# A nanobody against a MazEF toxin

A tryptophan on a β-strand is the landmark of this site on the mRNA-degrading endonuclease toxin of a MazEF toxin-antitoxin module from Actinomycetes. Around it lie hydrophobic strand residues, a helix and loops bearing charged side chains.

Target sequence: MTKFARGQVWRADVPFNDEPAAGKYRPVVVIGISKFGNDEDGVLLVVPVTSFGDGGSPRNGDVVIDDHSQAGLKGRSWARARRLWGLSPRALDAQKGSTGTVSPEVMSAILTEVEKLF

Starting nanobody (VHH): DVQLVESGGGLVQAGGSLRLSCAASGFTFSKSIMYWGRQAPGKGREWVSGISFDGGGTAYASSVKGRFTISRDNAKNTLYLQMNNLKPEDTALYYCVKLIIKKPGSSGKLVIKDYWGQGTQVTVSS

A model of the two together, with the target as the first chain:
């Protein structure tokens, strides 16, 4: 039984060289899980989240997170579906844990944009 | 046929450096999620470092952060791992890993599998 689930939002140490919050924990949405044989040895497929508060602006393929409070986000945010990443659970802020979940509608939109990459 | 060919491993003294390369073929590298994994003797497989599609975002296991640098060159279909200040604890078989993402049928959920190369041995002597 994995302790991670699709749609969960976690904070992760994932700097980006083209965004203002480089070097800070950032929200990510879990969209897939690949295991090595247990949860701690697996890899999470994630997309990062950005917001106006981070100096971000929408890009092609971004998905608006309408219910940001359900996701544990402080304000209007976007899932950057085209910046896919494989991360170890060990790159997540375990002290905070999951901050919330995105809605099924947001998750469906994220998956639609991700599928366009393939 | 998907192929991942790791190179650049070897025997090095503690404090030394190595640069690993992974030559990829048989798929569209620029549309692939890549990471480095390793397996030390008698231990399970461990994620070492991941990189975003465009190379603009990177992440590291805490044990290697500040010492290792992942990069990708999508024009050359190559993934890199620069390893500095190597420690005996870094001794492992290092793997280039491709995440395989498949569209499921009626369920709408992504199916995710890993494809691991054959690996390159890194041995760090004390």
């Amino acid at each position: 039984m994995t302790k991670f689930a699709r749609g969960q939002v976690w904070r992760a140490d994932v700097p980006f060289n083209d965004e203002p919050a480089a070097g800070k924990y950032r929200p990510v949405v879990v969209i897939g899980i690949s295991k090595f044989g247990n949860d701690e040895d697996g890899v999470l497929l994630v997309v990062p989240v950005t917001s106006f508060g981070d100096g971000g602006s929408p890009r092609n393929g971004d998905v608006v997170i309408d219910d940001h409070s359900q996701a544990g986000l402080k304000g209007r945010s976007w899932a950057r579906a085209r910046r896919l990443w494989g991360l170890s659970p060990r790159a997540l802020d375990a002290q905070k844990g999951s901050t919330g979940t995105v809605s099924p509608e947001v998750m469906s939109a994220i998956l639609t944009e991700v599928e366009k990459l393939f | 046929d998907v192929q991942l060919v790791e190179s650049g491993g070897g025997l090095v003294q503690a404090g030394g450096s190595l640069r690993l390369s992974c030559a990829a073929s048989g798929f569209t590298f620029s549309k692939s999620i890549m990471y480095w994994g390793r397996q030390a003797p008698g231990k399970g497989r461990e994620w070492v470092s991941g990189i975003s599609f465009d190379g603009g975002g990177t992440a590291y296991a805490s044990s290697v952060k500040g010492r290792f640098t992942i990069s990708r060159d999508n024009a050359k279909n190559t993934l890199y791992l620069q390893m500095n200040n190597l420690k005996p604890e870094d001794t492992a078989l290092y793997y280039c890993v491709k995440l395989i993402i498949k569209k499921p049928g009626s369920s709408g959920k992504l199916v995710i599998k890993d494809y691991w190369g054959q690996g390159t041995q890194v041995t760090v002597s004390s």

Every structure here is computed, and every effect rests on a prediction model's score for the interface, not on a measurement. Residues are numbered sequentially along each chain, without an antibody numbering scheme. Each variant is made from the best design so far, the incumbent, and compared with it.

## Gly56 to Gln and Leu99 to Phe

In the binder's CDR2, Gly56 grazes target Phe16 and Asn17, while Leu99 in CDR3 lightly touches target Val43, Leu45 and Gly86. Changing them to Gln and Phe is predicted to be deleterious. Gln56 rests against target Arg83, and Phe99 against Val43 and Gly86, so the contacts alone do not explain the loss.

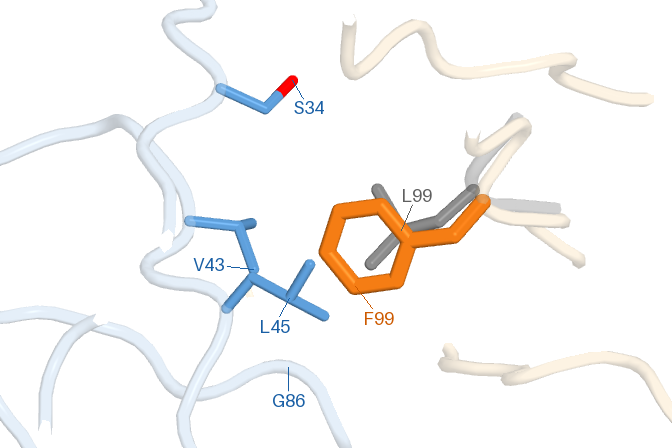
Leu99 to Phe beside target Ser34, Val43, Leu45 and Gly86, with the old side chain gray, the new one orange and target residues blue. Throughout, dashed lines are the polar contacts of just the one model drawn; the text follows the consensus of the predictions, so the two can differ.

## Gly50 to Tyr and Asp54 to Ser

Both substitutions fall in CDR2, where Gly50 just reaches target Gly86, and Asp54 forms a salt bridge with target Arg83 near the like-charged Asp18. The modelled interaction gets weaker. Tyr50 lies against target Trp85 and Gly86 and hydrogen bonds to the backbone of Leu84 and Trp85, but Ser54 has no steady partner and binder Ile33 loses Trp85. The missing salt bridge may outweigh the new bonds, though either substitution could be responsible.

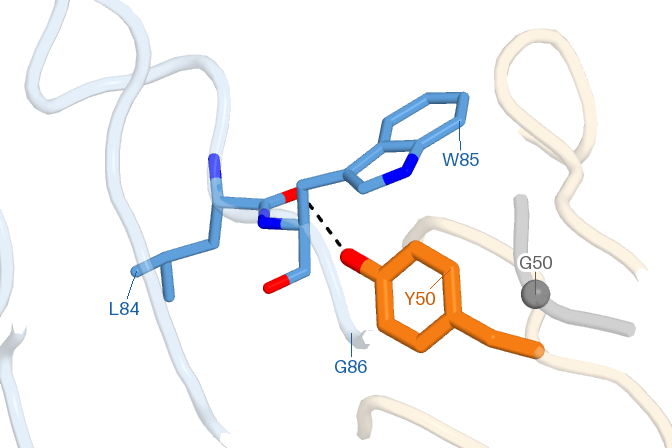
Gly50 to Tyr beside target Leu84, Trp85 and Gly86.

## Lys109 to Arg and Leu110 to Arg

In CDR3, Lys109 lies against the similarly charged target Arg6, and Leu110 sits on target Ile31 and Leu111. With arginine at both positions, the variant is far inferior by the score. The model cannot place the binder with confidence. Putting a charge on a hydrophobic patch, close to other positive charges, is a plausible cause.

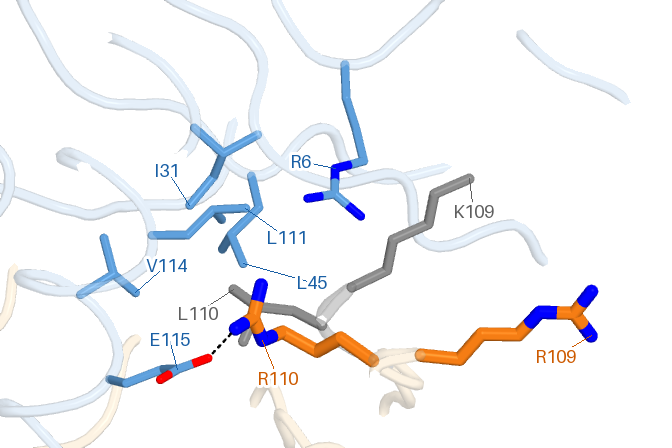
Lys109 to Arg and Leu110 to Arg, with target residues including Arg6, Ile31 and Leu111.

## Lys31 to Asn and Ile101 to Lys

Lys31 in CDR1 skims target Leu117 and Phe118, and Ile101 in CDR3 nestles against target Leu45 and Phe118. When they become Asn and Lys, the modelled interface deteriorates. Lys101 keeps Phe118 but loses Leu45, and the pose shifts: binder Ile33 leaves target Leu84 and Trp85, while binder Tyr35 moves onto them from Phe36. A charge beside Leu45 may be to blame, but it is not tested alone.

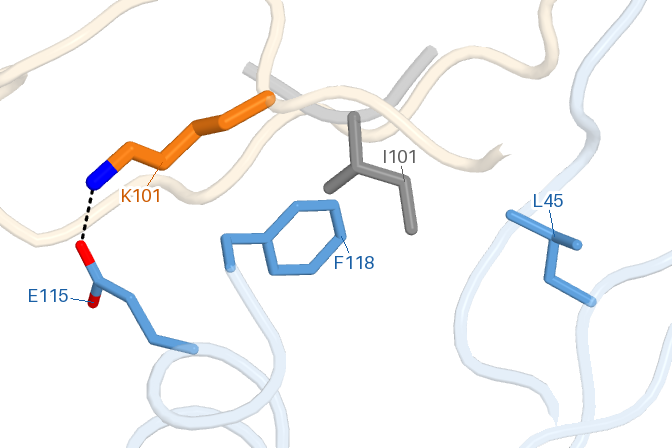
Ile101 to Lys near target Leu45, Glu115 and Phe118.

## Ile33 to Val and Phe53 to Leu

Ile33 in CDR1 contacts target Leu84 and Trp85, and Phe53 in CDR2 contacts target Leu117 and Phe118. Trimming them to Val and Leu is predicted to be beneficial, and this variant becomes the incumbent. Val33 keeps both partners and adds target Leu45. The backbone of Leu53 hydrogen bonds to that of target Leu84, and binder Ser52 meets target Arg83. Smaller hydrophobic side chains may let the loops settle closer, with the credit belonging to the pair.

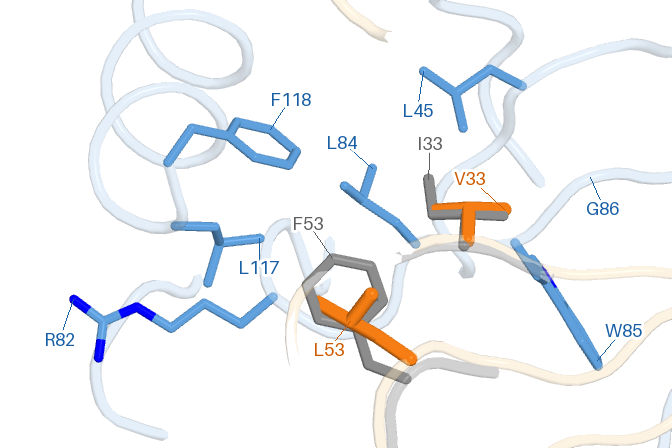
Ile33 to Val and Phe53 to Leu among target residues including Leu45, Leu84, Trp85, Leu117 and Phe118.

## Lys103 to Arg and Asp114 to Asn

Within CDR3, Lys103 forms a salt bridge with Glu115 on the target helix, and Asp114 hydrogen bonds to target Ser34. With Arg and Asn in their places, the modelled interaction gets stronger, and both are carried forward. The salt bridge and hydrogen bond persist, and Arg103 also reaches target Leu111. Elsewhere, binder Ala59 gains target Trp85 as Ser52 loses Arg83. Arginine's longer reach may help, though its effect cannot be separated from removing the charge at 114.

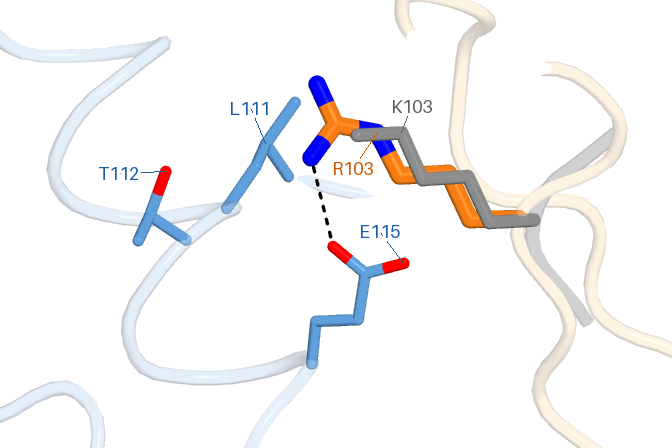
Lys103 to Arg beside target Leu111, Thr112 and Glu115.

## Gly50 to Glu and Gly56 to Asn

In the incumbent's CDR2, Gly50 brushes target Trp85 and Gly86, and Gly56 shares a backbone hydrogen bond with target Asn17. Substituting Glu and Asn is predicted to be severely damaging. No reliable arrangement of the complex emerges. Both glycines have now been replaced in separate inferior variants as well, suggesting that space or backbone flexibility matters at one or both.

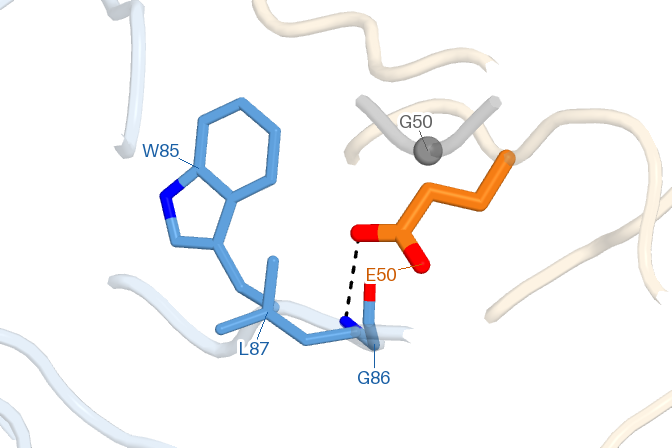
Gly50 to Glu near target Trp85, Gly86 and Leu87.

## Ile101 to Tyr and Leu110 to Pro

These CDR3 residues cover hydrophobic target surface, Ile101 at Leu45 and Phe118, and Leu110 at Ile31 and Leu111. The change to Tyr and Pro is predicted to be neutral, so the incumbent stays. Tyr101 retains the packing and adds a hydrogen bond to target Glu115, while Pro110 keeps Leu111 and trades Ile31 for Arg6. Binder Arg103 and Ile112 also gain hydrogen bonds. Preserved hydrophobic contact may explain the tolerance, or opposing effects may cancel.

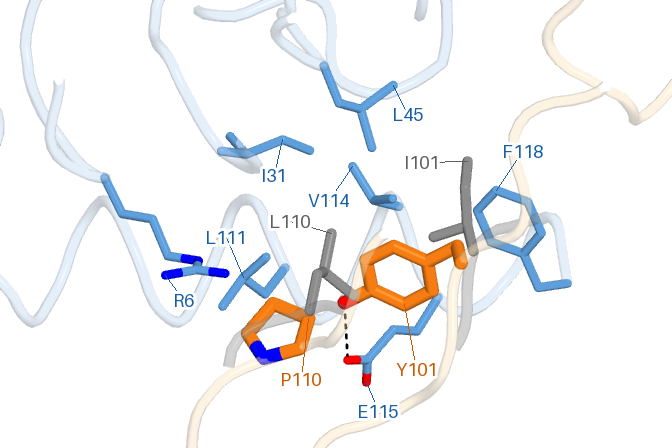
Ile101 to Tyr and Leu110 to Pro, with target residues including Arg6, Ile31, Leu45, Leu111, Glu115 and Phe118.

## Ser107 to Thr

Ser107 in CDR3 has no lasting contact with the target. Threonine is predicted to be tolerated, with no real gain, and is not kept. It finds no steady partner either, so its extra methyl group probably faces solvent.

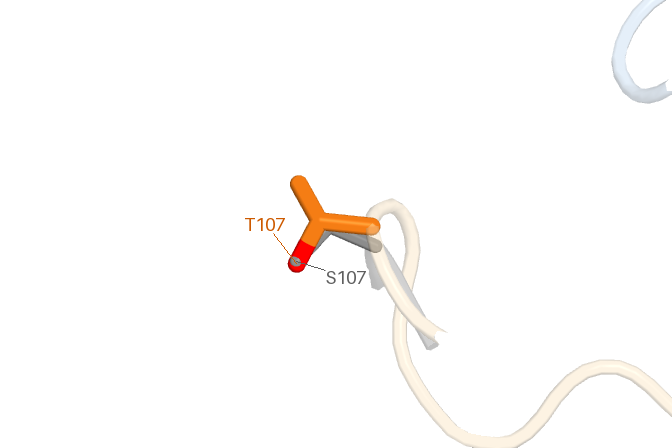
Ser107 to Thr, with no target residue close enough to be drawn.

## Asp54 to Trp

This substitution replaces the CDR2 aspartate that pairs with target Arg83. The variant is inferior by the score. Trp54 leans on Arg83 but cannot form a salt bridge. In the binder's framework, Arg45 loses target Phe36 and Trp47 loses its backbone hydrogen bond to target Asp41. Together with the earlier serine variant, this suggests that the negative charge is useful despite nearby target Asp18.

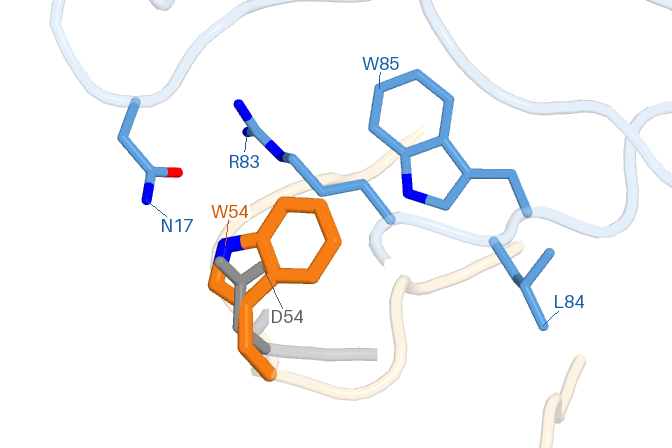
Asp54 to Trp beside target Asn17, Arg83, Leu84 and Trp85.

## Val33 to Met and Ile101 to Tyr

Val33 in CDR1 touches target Leu45, Leu84 and Trp85, and Ile101 in CDR3 touches Leu45 and Phe118. With Met and Tyr, the modelled interface deteriorates. All those contacts survive, and Tyr101 adds target Val114 and Glu115, so no lost contact explains the result. Since Tyr101 appeared in a neutral variant, methionine may be too large, or the two larger residues may crowd each other around Leu45.

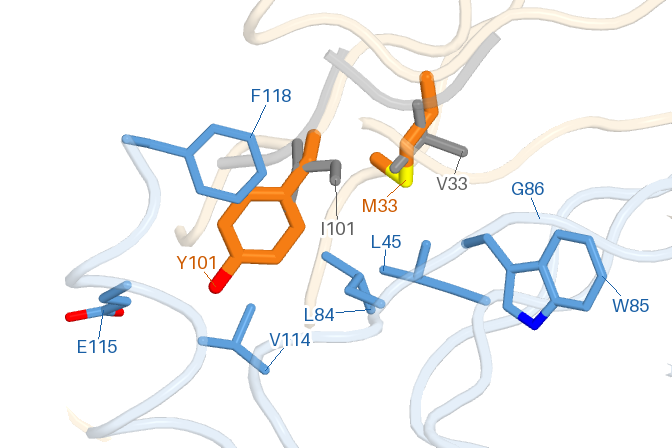
Val33 to Met and Ile101 to Tyr among target residues including Leu45, Leu84, Trp85 and Phe118.

## Tyr35 to Asn

Tyr35 in CDR1 lies against target Phe36 and Val43. With asparagine there, the modelled interaction gets much weaker. Asn35 scarcely reaches either residue, binder Arg45 loses Phe36, and binder Trp47 loses its hydrogen bonds to target Asp41 and Gly86. New contacts elsewhere do not compensate. The tyrosine ring probably fills hydrophobic space and helps seat the neighbouring framework.

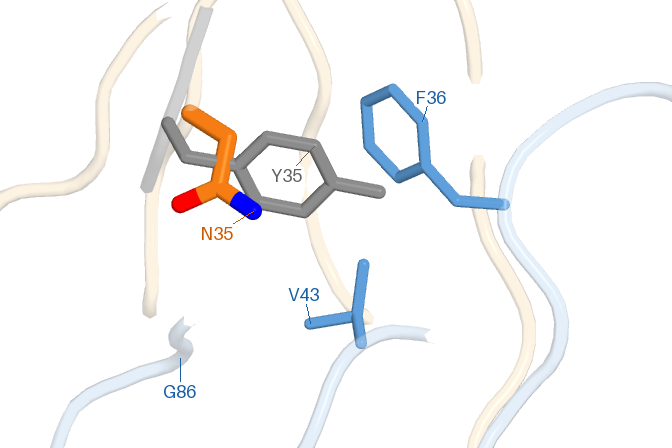
Tyr35 to Asn near target Phe36, Val43 and Gly86.

## Gly57 to Ile

Gly57 in CDR2 makes only glancing contact with target Pro15, Phe16 and Trp85. Isoleucine is predicted to be advantageous, and it joins the incumbent. The new side chain fits against target Val14, Phe16, Pro48, Arg83 and Trp85. The gain belongs to this substitution alone, and likely comes from filling a largely hydrophobic hollow that glycine leaves empty.

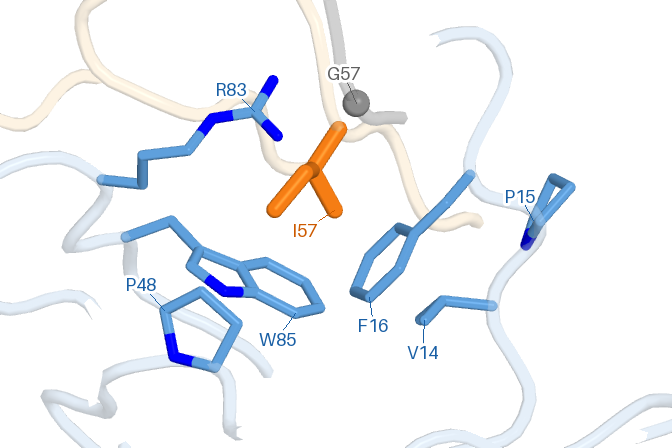
Gly57 to Ile among target Val14, Pro15, Phe16, Pro48, Arg83 and Trp85.

## Tyr35 to Arg

Here arginine replaces the CDR1 ring that rests on target Phe36 and Val43. The substitution is predicted to be strongly deleterious. The binder's position becomes uncertain, leaving no contacts to interpret. As with asparagine, a polar side chain without an aromatic ring seems poorly suited to this patch, even when it is long.

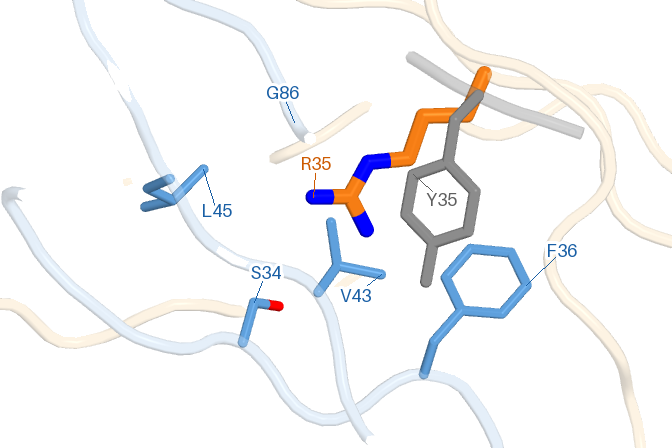
Tyr35 to Arg near target Ser34, Phe36, Val43, Leu45 and Gly86.

## Leu99 to His

In the incumbent, Leu99 of CDR3 sits against target Val43. On changing it to histidine, the modelled interface deteriorates sharply. His99 still touches Val43, but binder Trp47 loses its hydrogen bonds to target Asp41 and Gly86. Given the earlier phenylalanine variant, a rigid ring may fit poorly here, and histidine's polarity could add to the cost.

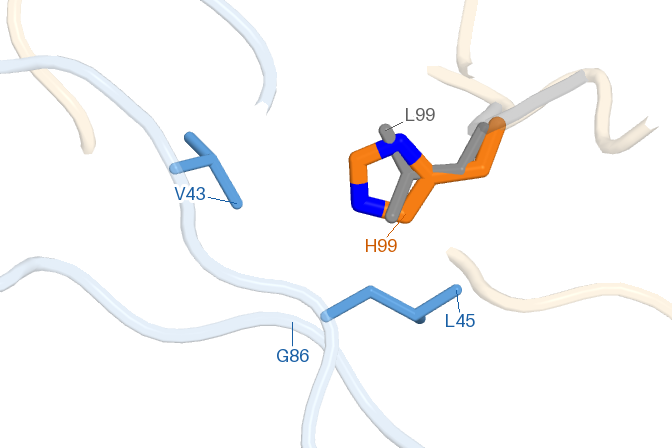
Leu99 to His beside target Val43, Leu45 and Gly86.

## The resulting design

The best design carries Ile33 to Val, Phe53 to Leu, Gly57 to Ile, Lys103 to Arg and Asp114 to Asn. It is far superior to the start by the score, and its interface is predicted with confidence.

Final sequence: DVQLVESGGGLVQAGGSLRLSCAASGFTFSKSVMYWGRQAPGKGREWVSGISLDGGITAYASSVKGRFTISRDNAKNTLYLQMNNLKPEDTALYYCVKLIIKRPGSSGKLVIKNYWGQGTQVTVSS

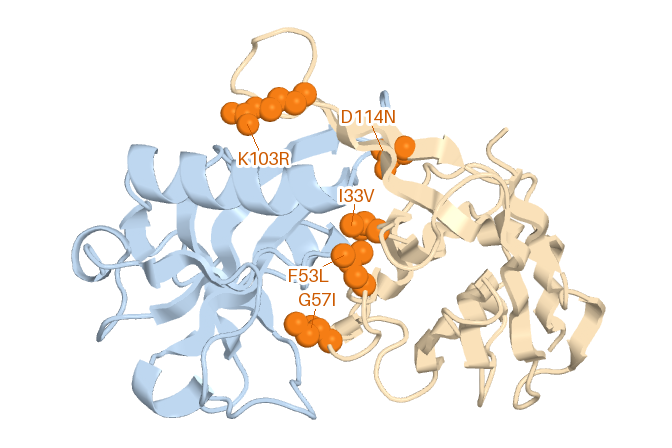
The whole final complex, with the target pale blue, the binder pale orange and side chains that differ from the start as orange spheres.

## What this target wants from a binder

The predictions favor closely fitted hydrophobic side chains around target Trp85, Leu84 and Leu45. Isoleucine at binder position 57 has the most direct support, while Val33 and Leu53 are favored as a pair. Target Phe36 and Val43 are best served by the aromatic binder Tyr35, with Leu99 alongside on Val43. Binder Ile101, Leu110 and Ile112 extend the nonpolar cover. Framework Trp47 is never varied, but it loses hydrogen bonds in several inferior variants.

Among the polar contacts, the predictions favor an acid at binder position 54 facing target Arg83, and Arg103 together with Asn114, facing target Glu115 and Ser34.

They argue against polar replacements for binder Tyr35 or Leu99 and against removing the charge at 54. More tentatively, because the evidence comes from paired substitutions, they disfavor positive charge at 101 or 110, a longer side chain at 33, and replacing the glycines at 50 and 56.